# Designing a minibinder along a strand and helix of glucosamine 6-phosphate N-acetyltransferase

A β-strand lying beside a helix poses a twofold chemical problem: a partner must satisfy the strand's backbone hydrogen bonds while fitting its side chains to a surface that mixes nonpolar and charged groups. An 83-residue minibinder was edited against such a site on glucosamine 6-phosphate N-acetyltransferase. Nothing was assayed; all structures and effects on binding were computed predictions.

Target sequence: AENMQHLKNPFMILWSLFVVEDTKLGAIVATATLVIEHKFTHSCAKRGRIEDVVVSGDCRGKQLGKLLMSTLTLLSKRLNCYKITLECLPKNVAFYTKFGYSVSEENYMYQRFFN

Starting binder: MAIIASMYLRINDDGDLELTITAYEEDDDEEVYRAFKFIFKDGQLELEEETERDKDGKISDEADRVFRLLREALMEVLKELFR

Folding the sequences together gives this model.
């Protein structure tokens, strides 16, 4: 515990929360989250992860989706991330492919804890 | 040891985009952050407000870099999307 200096600069962007509000509607019409992880093993490489993408289903939803996805993708590139990942329903794959995302052959595995 | 950068966009009653970008570190007992408020109007991003809350007036170089990169990325996308 006293030799914490070998980890003296561990950091990550835990949250980059992006919210779009329409004041006429009084509602949040789009959200997304970007998490940046620093990897110790890949020469201190960075990895981005997009979570909780929700966009309004109306006509502006396509533009808001483009705004969020393009911004987060570009930000991750500018932060020198070696990759960026996300999870989506199969029906949304075509949407993300437009931004250069590819379907992974690796599985996402989870374990749920209740209480 | 977390750098948090956030973006809040607001479409106001005139249809203009107001955006607030913040960056801060959650590493010590004291929050240190920078915040900018912009209006995006007629294809231009105009700074309205800048805030910095730290007795020394400074966030870490890494948090500041994340903030600037977020602002630059957003500006680039907005100009392409609304040109």
């Amino acid at each position: 515990a006293e030799n914490m200096q070998h980890l003296k600069n561990p950091f990550m962007i835990l949250w980059s929360l992006f919210v779009v509000e329409d004041t006429k509607l009084g509602a949040i019409v789009a959200t997304a989250t970007l998490v940046i992880e620093h990897k110790f093993t890949h020469s201190c490489a960075k990895r981005g992860r997009i979570e909780d993408v929700v966009v309004s289903g109306d006509c502006r939803g396509k533009q808001l989706g483009k705004l969020l996805m393009s911004t987060l993708t570009l930000l991750s590139k500018r932060l020198n991330c070696y990759k960026i990942t996300l999870e989506c329903l199969p029906k949304n794959v075509a949407f993300y492919t437009k931004f250069g995302y590819s379907v992974s052959e690796e599985n996402y595995m989870y374990q749920r804890f209740f209480n | 040891m977390a750098i948090i950068a956030s973006m809040y966009l607001r479409i106001n009653d005139d249809g203009d985009l107001e955006l607030t970008i913040t960056a801060y570190e959650e590493d010590d007992d004291e929050e240190v952050y920078r915040a900018f408020k912009f209006i995006f109007k007629d294809g231009q991003l105009e700074l309205e407000e800048e805030t910095e809350r730290d007795k020394d007036g400074k966030i870490s170089d890494e948090a500041d870099r994340v903030f600037r990169l977020l602002r630059e990325a957003l500006m680039e996308v907005l100009k392409e999307l609304f040109r």

The binder's first strand paired with target Trp15 to Thr23, and its helix lay along target Lys66 to Leu79. Each variant was made from, and compared with, the working design, the best obtained up to that point. Residues belong to the binder unless introduced as the target's.

## Variant 1: p.Met7Ile + p.Asp54Gly + p.Leu70Met

Met7 paired with the target strand and touched target Phe18, Leu70 met target Phe18 and Leu75, and Asp54 had no lasting contact. The edits were predicted to stabilize the complex and were carried forward. Ile7 preserved its contacts, Met70 kept only target Leu75, and binder Leu74 reached target Phe18. Isoleucine's preference for strands may have contributed, although no edit was isolated.

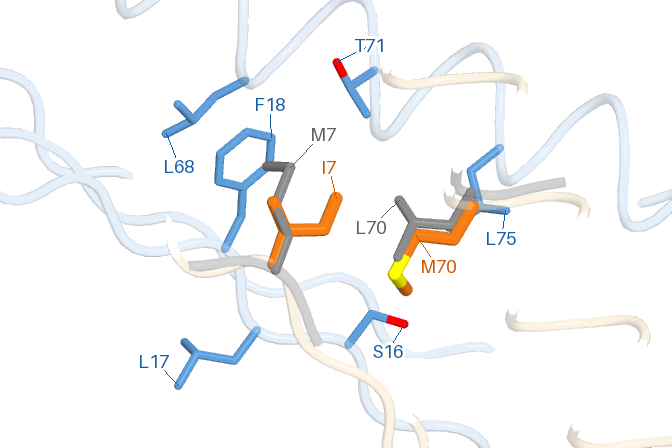
Edits p.Met7Ile + p.Leu70Met near target Phe18 and Leu75, with old side chains gray, new ones orange and target residues blue. In every panel, a dashed line is a polar contact in that particular model; only those that persist from model to model count as bonds in the text.

## Variant 2: p.Ala5Ser + p.Ile11Leu + p.Val77Ala

Ala5 and Ile11 made backbone hydrogen bonds along the target strand, while Val77 touched target Leu67, Ser70 and Thr71. This combination was predicted to be damaging. Ser5 bonded to target Ser16, Leu11 met target Asp22, and Ala77 lost target Leu67. These mixed changes identified no single cause.

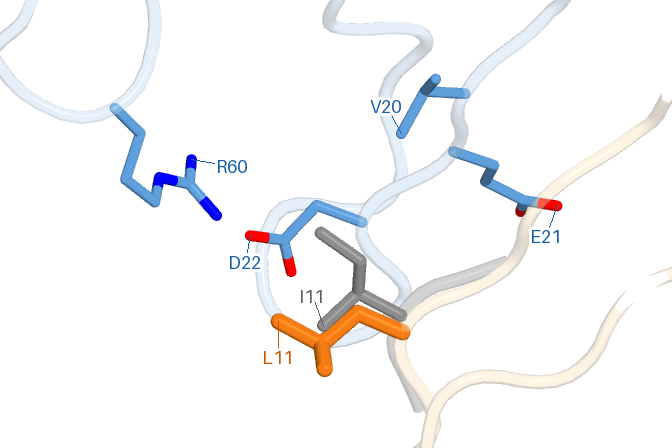
Edit p.Ile11Leu beside target Val20, Glu21 and Asp22.

## Variant 3: p.Ile7Lys + p.Tyr8Trp + p.Glu72His

Ile7 rested against target Phe18, Tyr8 touched target Val19 and hydrogen-bonded to target Glu21, and Glu72 grazed target Arg78. Severe destabilization was predicted, and the binder could not be placed reliably. Burying lysine's charge among nonpolar groups was a plausible cause.

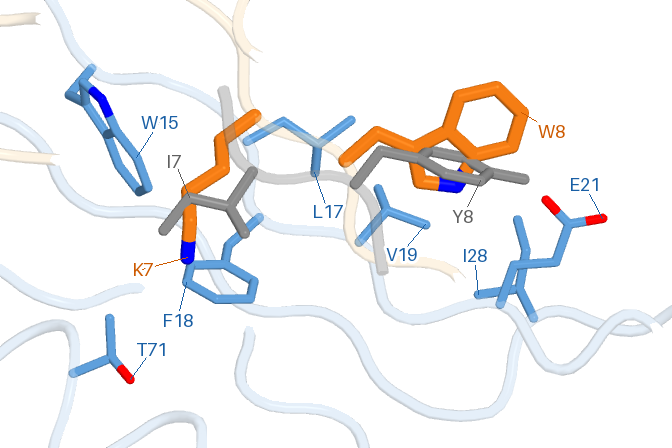
Edits p.Ile7Lys + p.Tyr8Trp near target Phe18, Val19 and Glu21.

## Variant 4: p.Ala5Ser + p.Ile11Arg + p.Val77Ala

Ala5 paired with target Trp15 and Leu17, Ile11 paired with target Glu21 and Thr23, and Val77 faced the target helix. The variant was predicted to destabilize the complex. Arg11 retained only a bond to target Thr23, Arg10 lost its salt bridge to target Glu21, and Ala77 again lost target Leu67. The strand's end may have loosened.

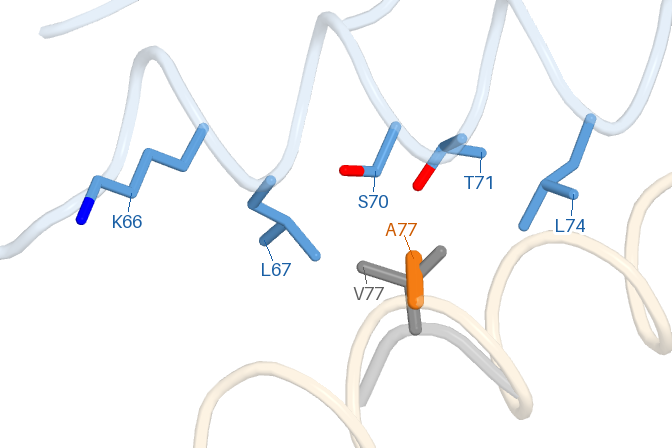
Edit p.Val77Ala facing target Leu67, Ser70 and Thr71.

## Variant 5: p.Ala2Gly + p.Glu62Tyr + p.Glu72Ser

Ala2 skimmed target Met12 and Ile13, Glu62 lay against target Met12, and Glu72 brushed target Arg78. Predicted to be tolerated without benefit, these edits were not retained. Tyr62 hydrogen-bonded to target His38 and Ser72 to target Arg78, perhaps merely replacing bonds to water.

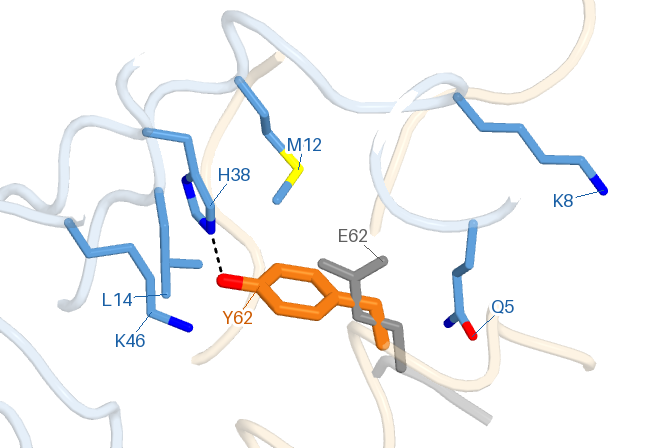
Edit p.Glu62Tyr near target Met12 and His38.

## Variant 6: p.Ala5Asp + p.Ile7Leu + p.Leu81Met

Ala5 and Ile7 paired with the target strand, and Leu81 touched target Lys66 and Leu67. The predicted effect was damaging. Asp5 lost its pairing with target Trp15, possibly because aspartate suits strands poorly. Leu7 kept its contacts, while Met81 exchanged target Lys66 for target Gln63.

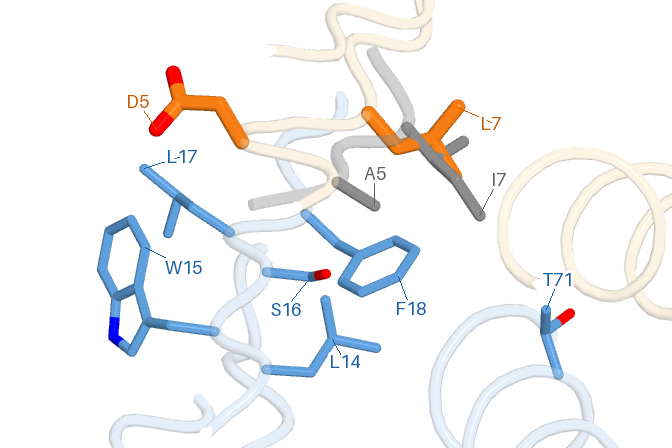
Edits p.Ala5Asp + p.Ile7Leu along target Trp15 to Phe18.

## Variant 7: p.Ile7Leu + p.Asp13Tyr + p.Val77Leu

Ile7 contacted target Phe18, Asp13 grazed target Thr23 and Lys24, and Val77 met target Leu67, Ser70 and Thr71. The complex was predicted to be strongly destabilized. Tyr13 made closer contact, but Leu77 traded target Leu67 for target Leu74, and binder Ala73 and Leu74 lost nonpolar contacts. The new leucines may have disturbed the helix's fit.

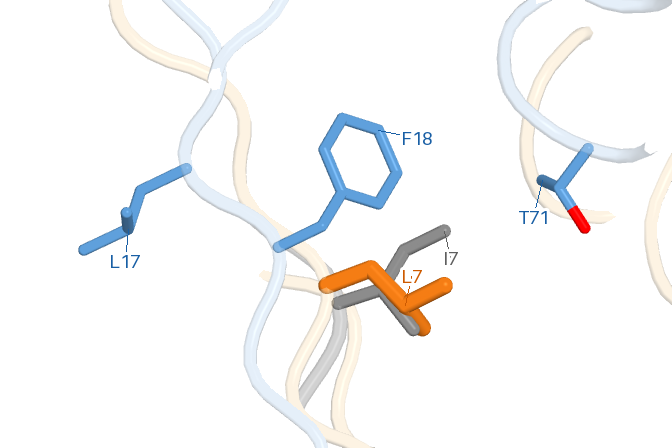
Edit p.Ile7Leu beside target Leu17, Phe18 and Thr71.

## Variant 8: p.Met1Lys + p.Leu9Asn + p.Phe82Ser

Met1 brushed target Met12 and Ile13, Leu9 lay against target Val20 within the paired strand, and Phe82 lacked a persistent partner. These edits were predicted to be damaging. Asn9 kept its contacts and added a bond to the backbone of target Val19, which probably failed to repay the burial of a polar amide.

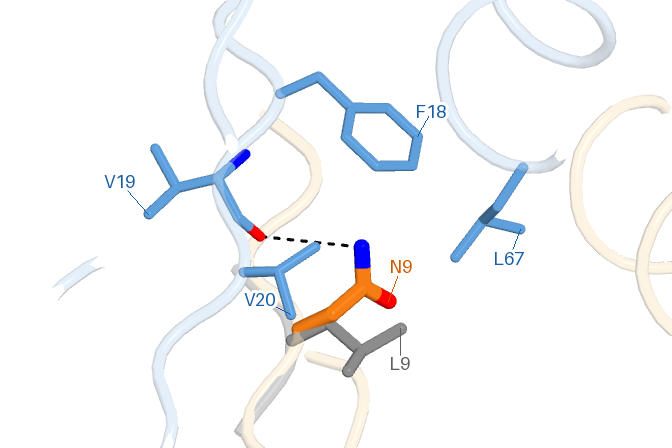
Edit p.Leu9Asn among target Phe18, Val20 and Leu67.

## Variant 9: p.Ile7Tyr + p.Ile11His + p.Val66Ser

Ile7 and Ile11 both paired with the target strand, and Val66 touched target Leu14. A large loss of complex stability was predicted. The binder shifted, Tyr7 met target Thr71, and pairing disappeared at positions 5, 7 and 11, as did the contact at 66. Tyrosine may have been too bulky beside target Phe18.

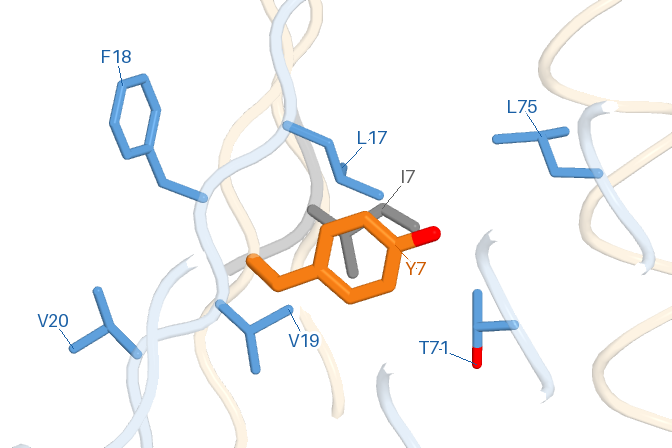
Edit p.Ile7Tyr near target Phe18, Thr71 and Leu75.

## Variant 10: p.Ile3Met + p.Asp13Lys + p.Phe82His

Ile3 touched target Met12 and Leu14 and paired with target Trp15; Asp13 skimmed target Thr23 and Lys24, and Phe82 was unengaged. The variant was predicted to be neutral, leaving the working design unchanged. Met3 made only faint contact, a loss perhaps offset by Lys13 meeting target Thr23 and Glu80 forming a salt bridge with target Lys66.

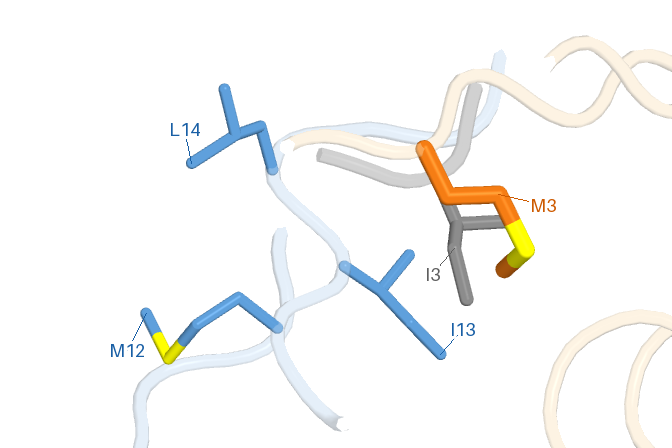
Edit p.Ile3Met beside target Met12, Ile13 and Leu14.

## Variant 11: p.Ser6Asn + p.Ile7Leu + p.Arg10Ile

Ser6 touched target Leu17, Ile7 met target Phe18, and Arg10 formed a salt bridge with target Glu21. Together the edits were predicted to destabilize the complex. Asn6 bonded to the backbone of target Leu17, but Ile10 scarcely reached the target. The lost charge pair or leucine's different branching could have been responsible.

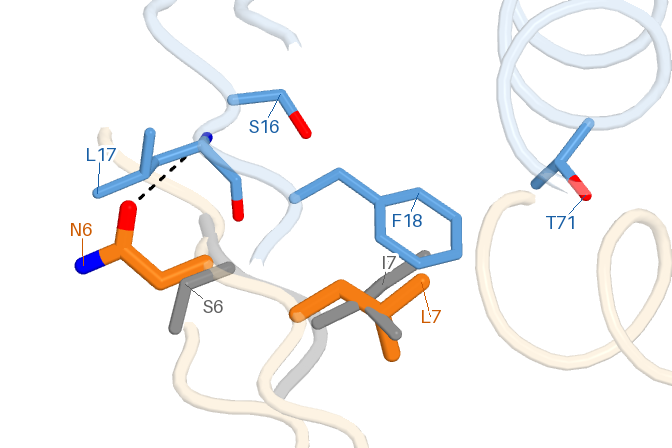
Edits p.Ser6Asn + p.Ile7Leu along target Ser16 to Phe18.

## Variant 12: p.Asn12His + p.Glu72Gln + p.Phe82Tyr

Asn12 grazed target Thr23, Glu72 brushed target Arg78, and Phe82 had no lasting contact. This set was predicted to be advantageous and entered the working design. His12 and Gln72 remained peripheral, whereas Tyr82 lay against target Lys62 and hydrogen-bonded to its backbone. Tyr8 also reached target Ile28. The added hydroxyl plausibly anchored the binder's tail, though it was not tested alone.

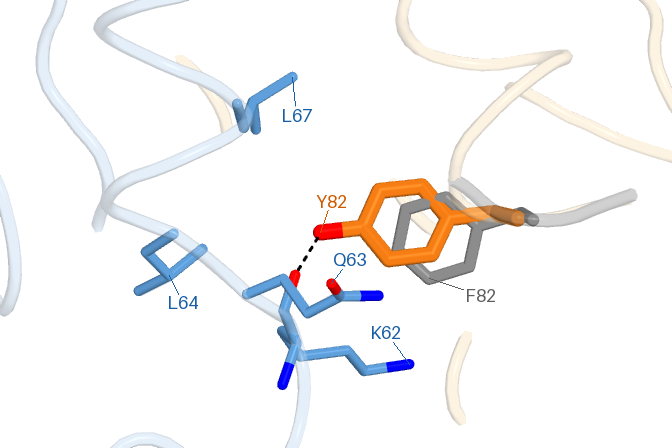
Edit p.Phe82Tyr near target Lys62 and Gln63.

## Variant 13: p.Ile4Asn + p.Val77Ala + p.Leu81Thr

Ile4 skimmed target Trp15, Val77 touched target Leu67, Ser70 and Thr71, and Leu81 met target Lys66 and Leu67. The edits were predicted to stabilize the complex and were kept. Asn4 hydrogen-bonded to target Trp15, the Thr81 backbone bonded to target Gln63, and Ile3 switched its pairing to target Met12 and Leu14. These gains may have outweighed the loss of target Leu67 contact at positions 77 and 81. Ala77 had also appeared in damaging variants, so its own contribution was unresolved.

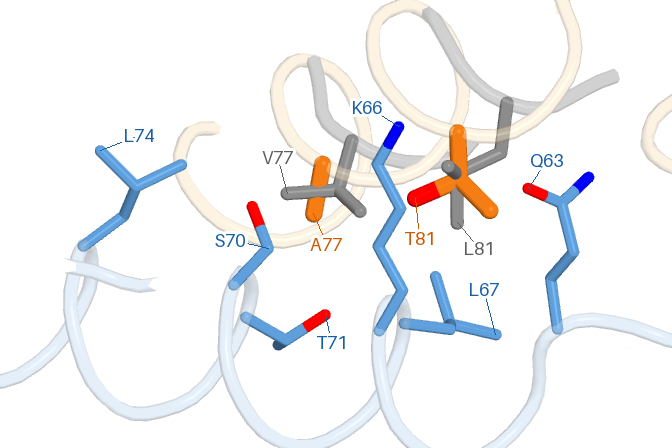
Edits p.Val77Ala + p.Leu81Thr facing target Gln63, Leu67 and Ser70.

## Variant 14: p.Ile7Arg + p.Ile11Lys + p.Leu69Thr

Ile7 touched target Phe18, Ile11 now rested against target Val20 and Leu64, and Leu69 met target Arg78. The predicted damage was severe. Arg7 stayed paired and Thr69 added target Leu79, but Lys11 lost the nonpolar contacts and bonds to target Thr23, and Asn4 released target Trp15. Both charges probably suited their hydrophobic surroundings poorly.

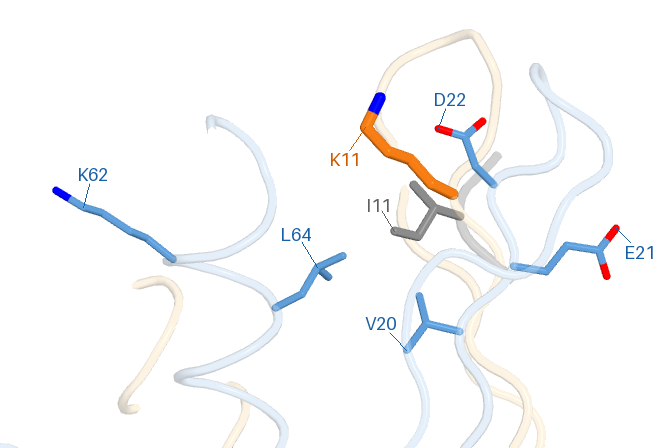
Edit p.Ile11Lys near target Val20 and Leu64.

## Variant 15: p.Ala5Phe + p.His12Tyr + p.Asp13Tyr

Ala5 paired with target Trp15 and Leu17, His12 grazed target Thr23, and Asp13 bonded to the backbone of target Lys24. The aromatic replacements were predicted to be damaging. Phe5 stayed paired, but Tyr13 lost the hydrogen bond and Ser6 left target Leu17. That missing bond or crowding at position 5 may have contributed.

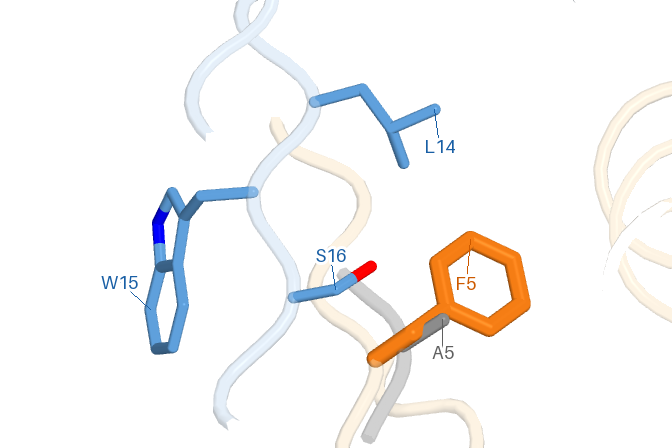
Edit p.Ala5Phe beside target Leu14, Trp15 and Ser16.

## Variant 16: p.Ile3Val + p.Asp13Asn + p.Glu76Arg

Ile3 touched target Phe11 and paired with target Met12 and Leu14, Asp13 bonded to target Lys24, and Glu76 formed a salt bridge with target Arg78. A less stable complex was predicted. Asn13 preserved its contacts, but Val3 lost its pairing and Arg76 replaced the bridge with a like charge; either could explain the decline.

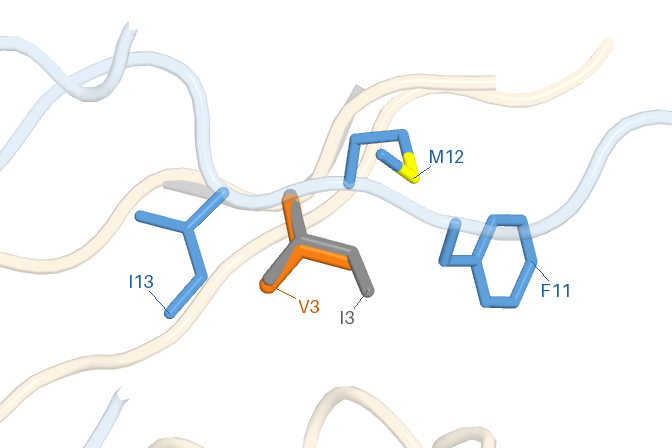
Edit p.Ile3Val near target Phe11, Met12 and Ile13.

## Variant 17: p.Glu25Ala + p.Glu80Gln + p.Tyr82Lys

Glu25 had no persistent partner, Glu80 hydrogen-bonded to target Ser70, and Tyr82 bonded to target Lys62. The variant was predicted to be highly damaging. Both bonds vanished and Thr81 released target Gln63, suggesting that the end of the helix had lost its anchorage.

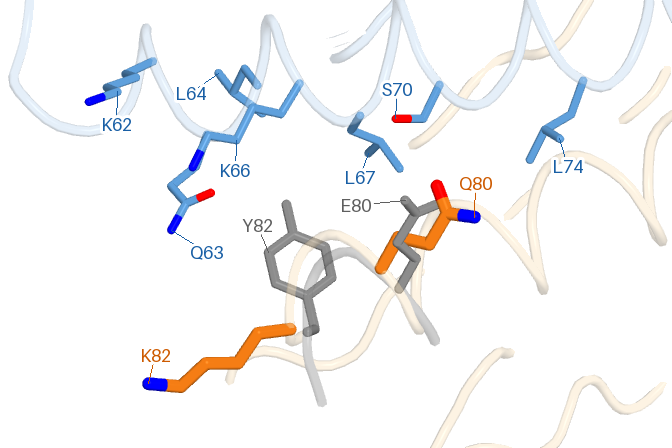
Edits p.Glu80Gln + p.Tyr82Lys near target Lys62, Gln63 and Ser70.

## The resulting design and what the site favored

Variant 13, which also carried the edits of variants 1 and 12, was the best overall. It was predicted to form a far more stable complex than the starting binder, with a confidently modelled interface.

Final binder: MAINASIYLRIHDDGDLELTITAYEEDDDEEVYRAFKFIFKDGQLELEEETERGKDGKISDEADRVFRLMRQALMEALKETYR

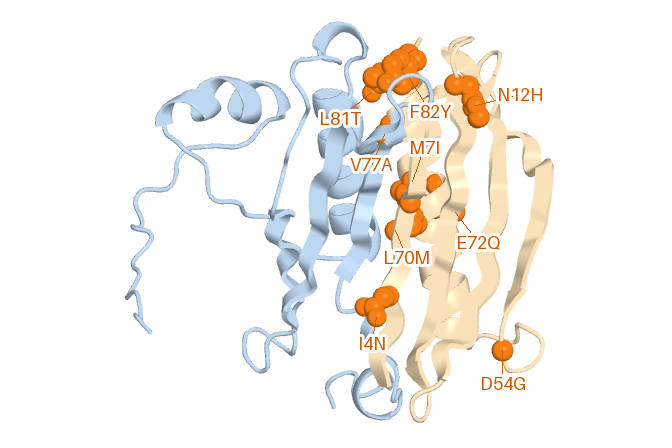
The final complex, with the target pale blue, the binder pale orange and side chains that differ from the start as orange spheres.

Because edits always came in groups, preferences at single positions remained inferences. The predictions favored continuous backbone pairing through the odd-numbered binder positions from 1 to 11. Along that strand they favored isoleucine at 3, a small alanine at 5, and aliphatic Ile7, Leu9 and Ile11 against target Phe18 and Val20. Every variant that replaced Ile7, even with leucine, fared worse. The intervening positions suited polar partners: Asn4 for target Trp15, and Tyr8 and Arg10 for target Glu21.

On the helix, the favored design placed nonpolar Met70, Ala73, Leu74, Ala77 and Leu78 against the target's leucine-rich face, with acidic Glu76 opposite target Arg78. Glu80, Thr81 and Tyr82 supplied hydrogen bonds at its end. The predictions argued against charged, polar or aromatic replacements at 7 and 11, an amide at 9, charge reversal at 76, and removal of those terminal bonds. An added peripheral hydrogen bond did not reliably improve predicted binding.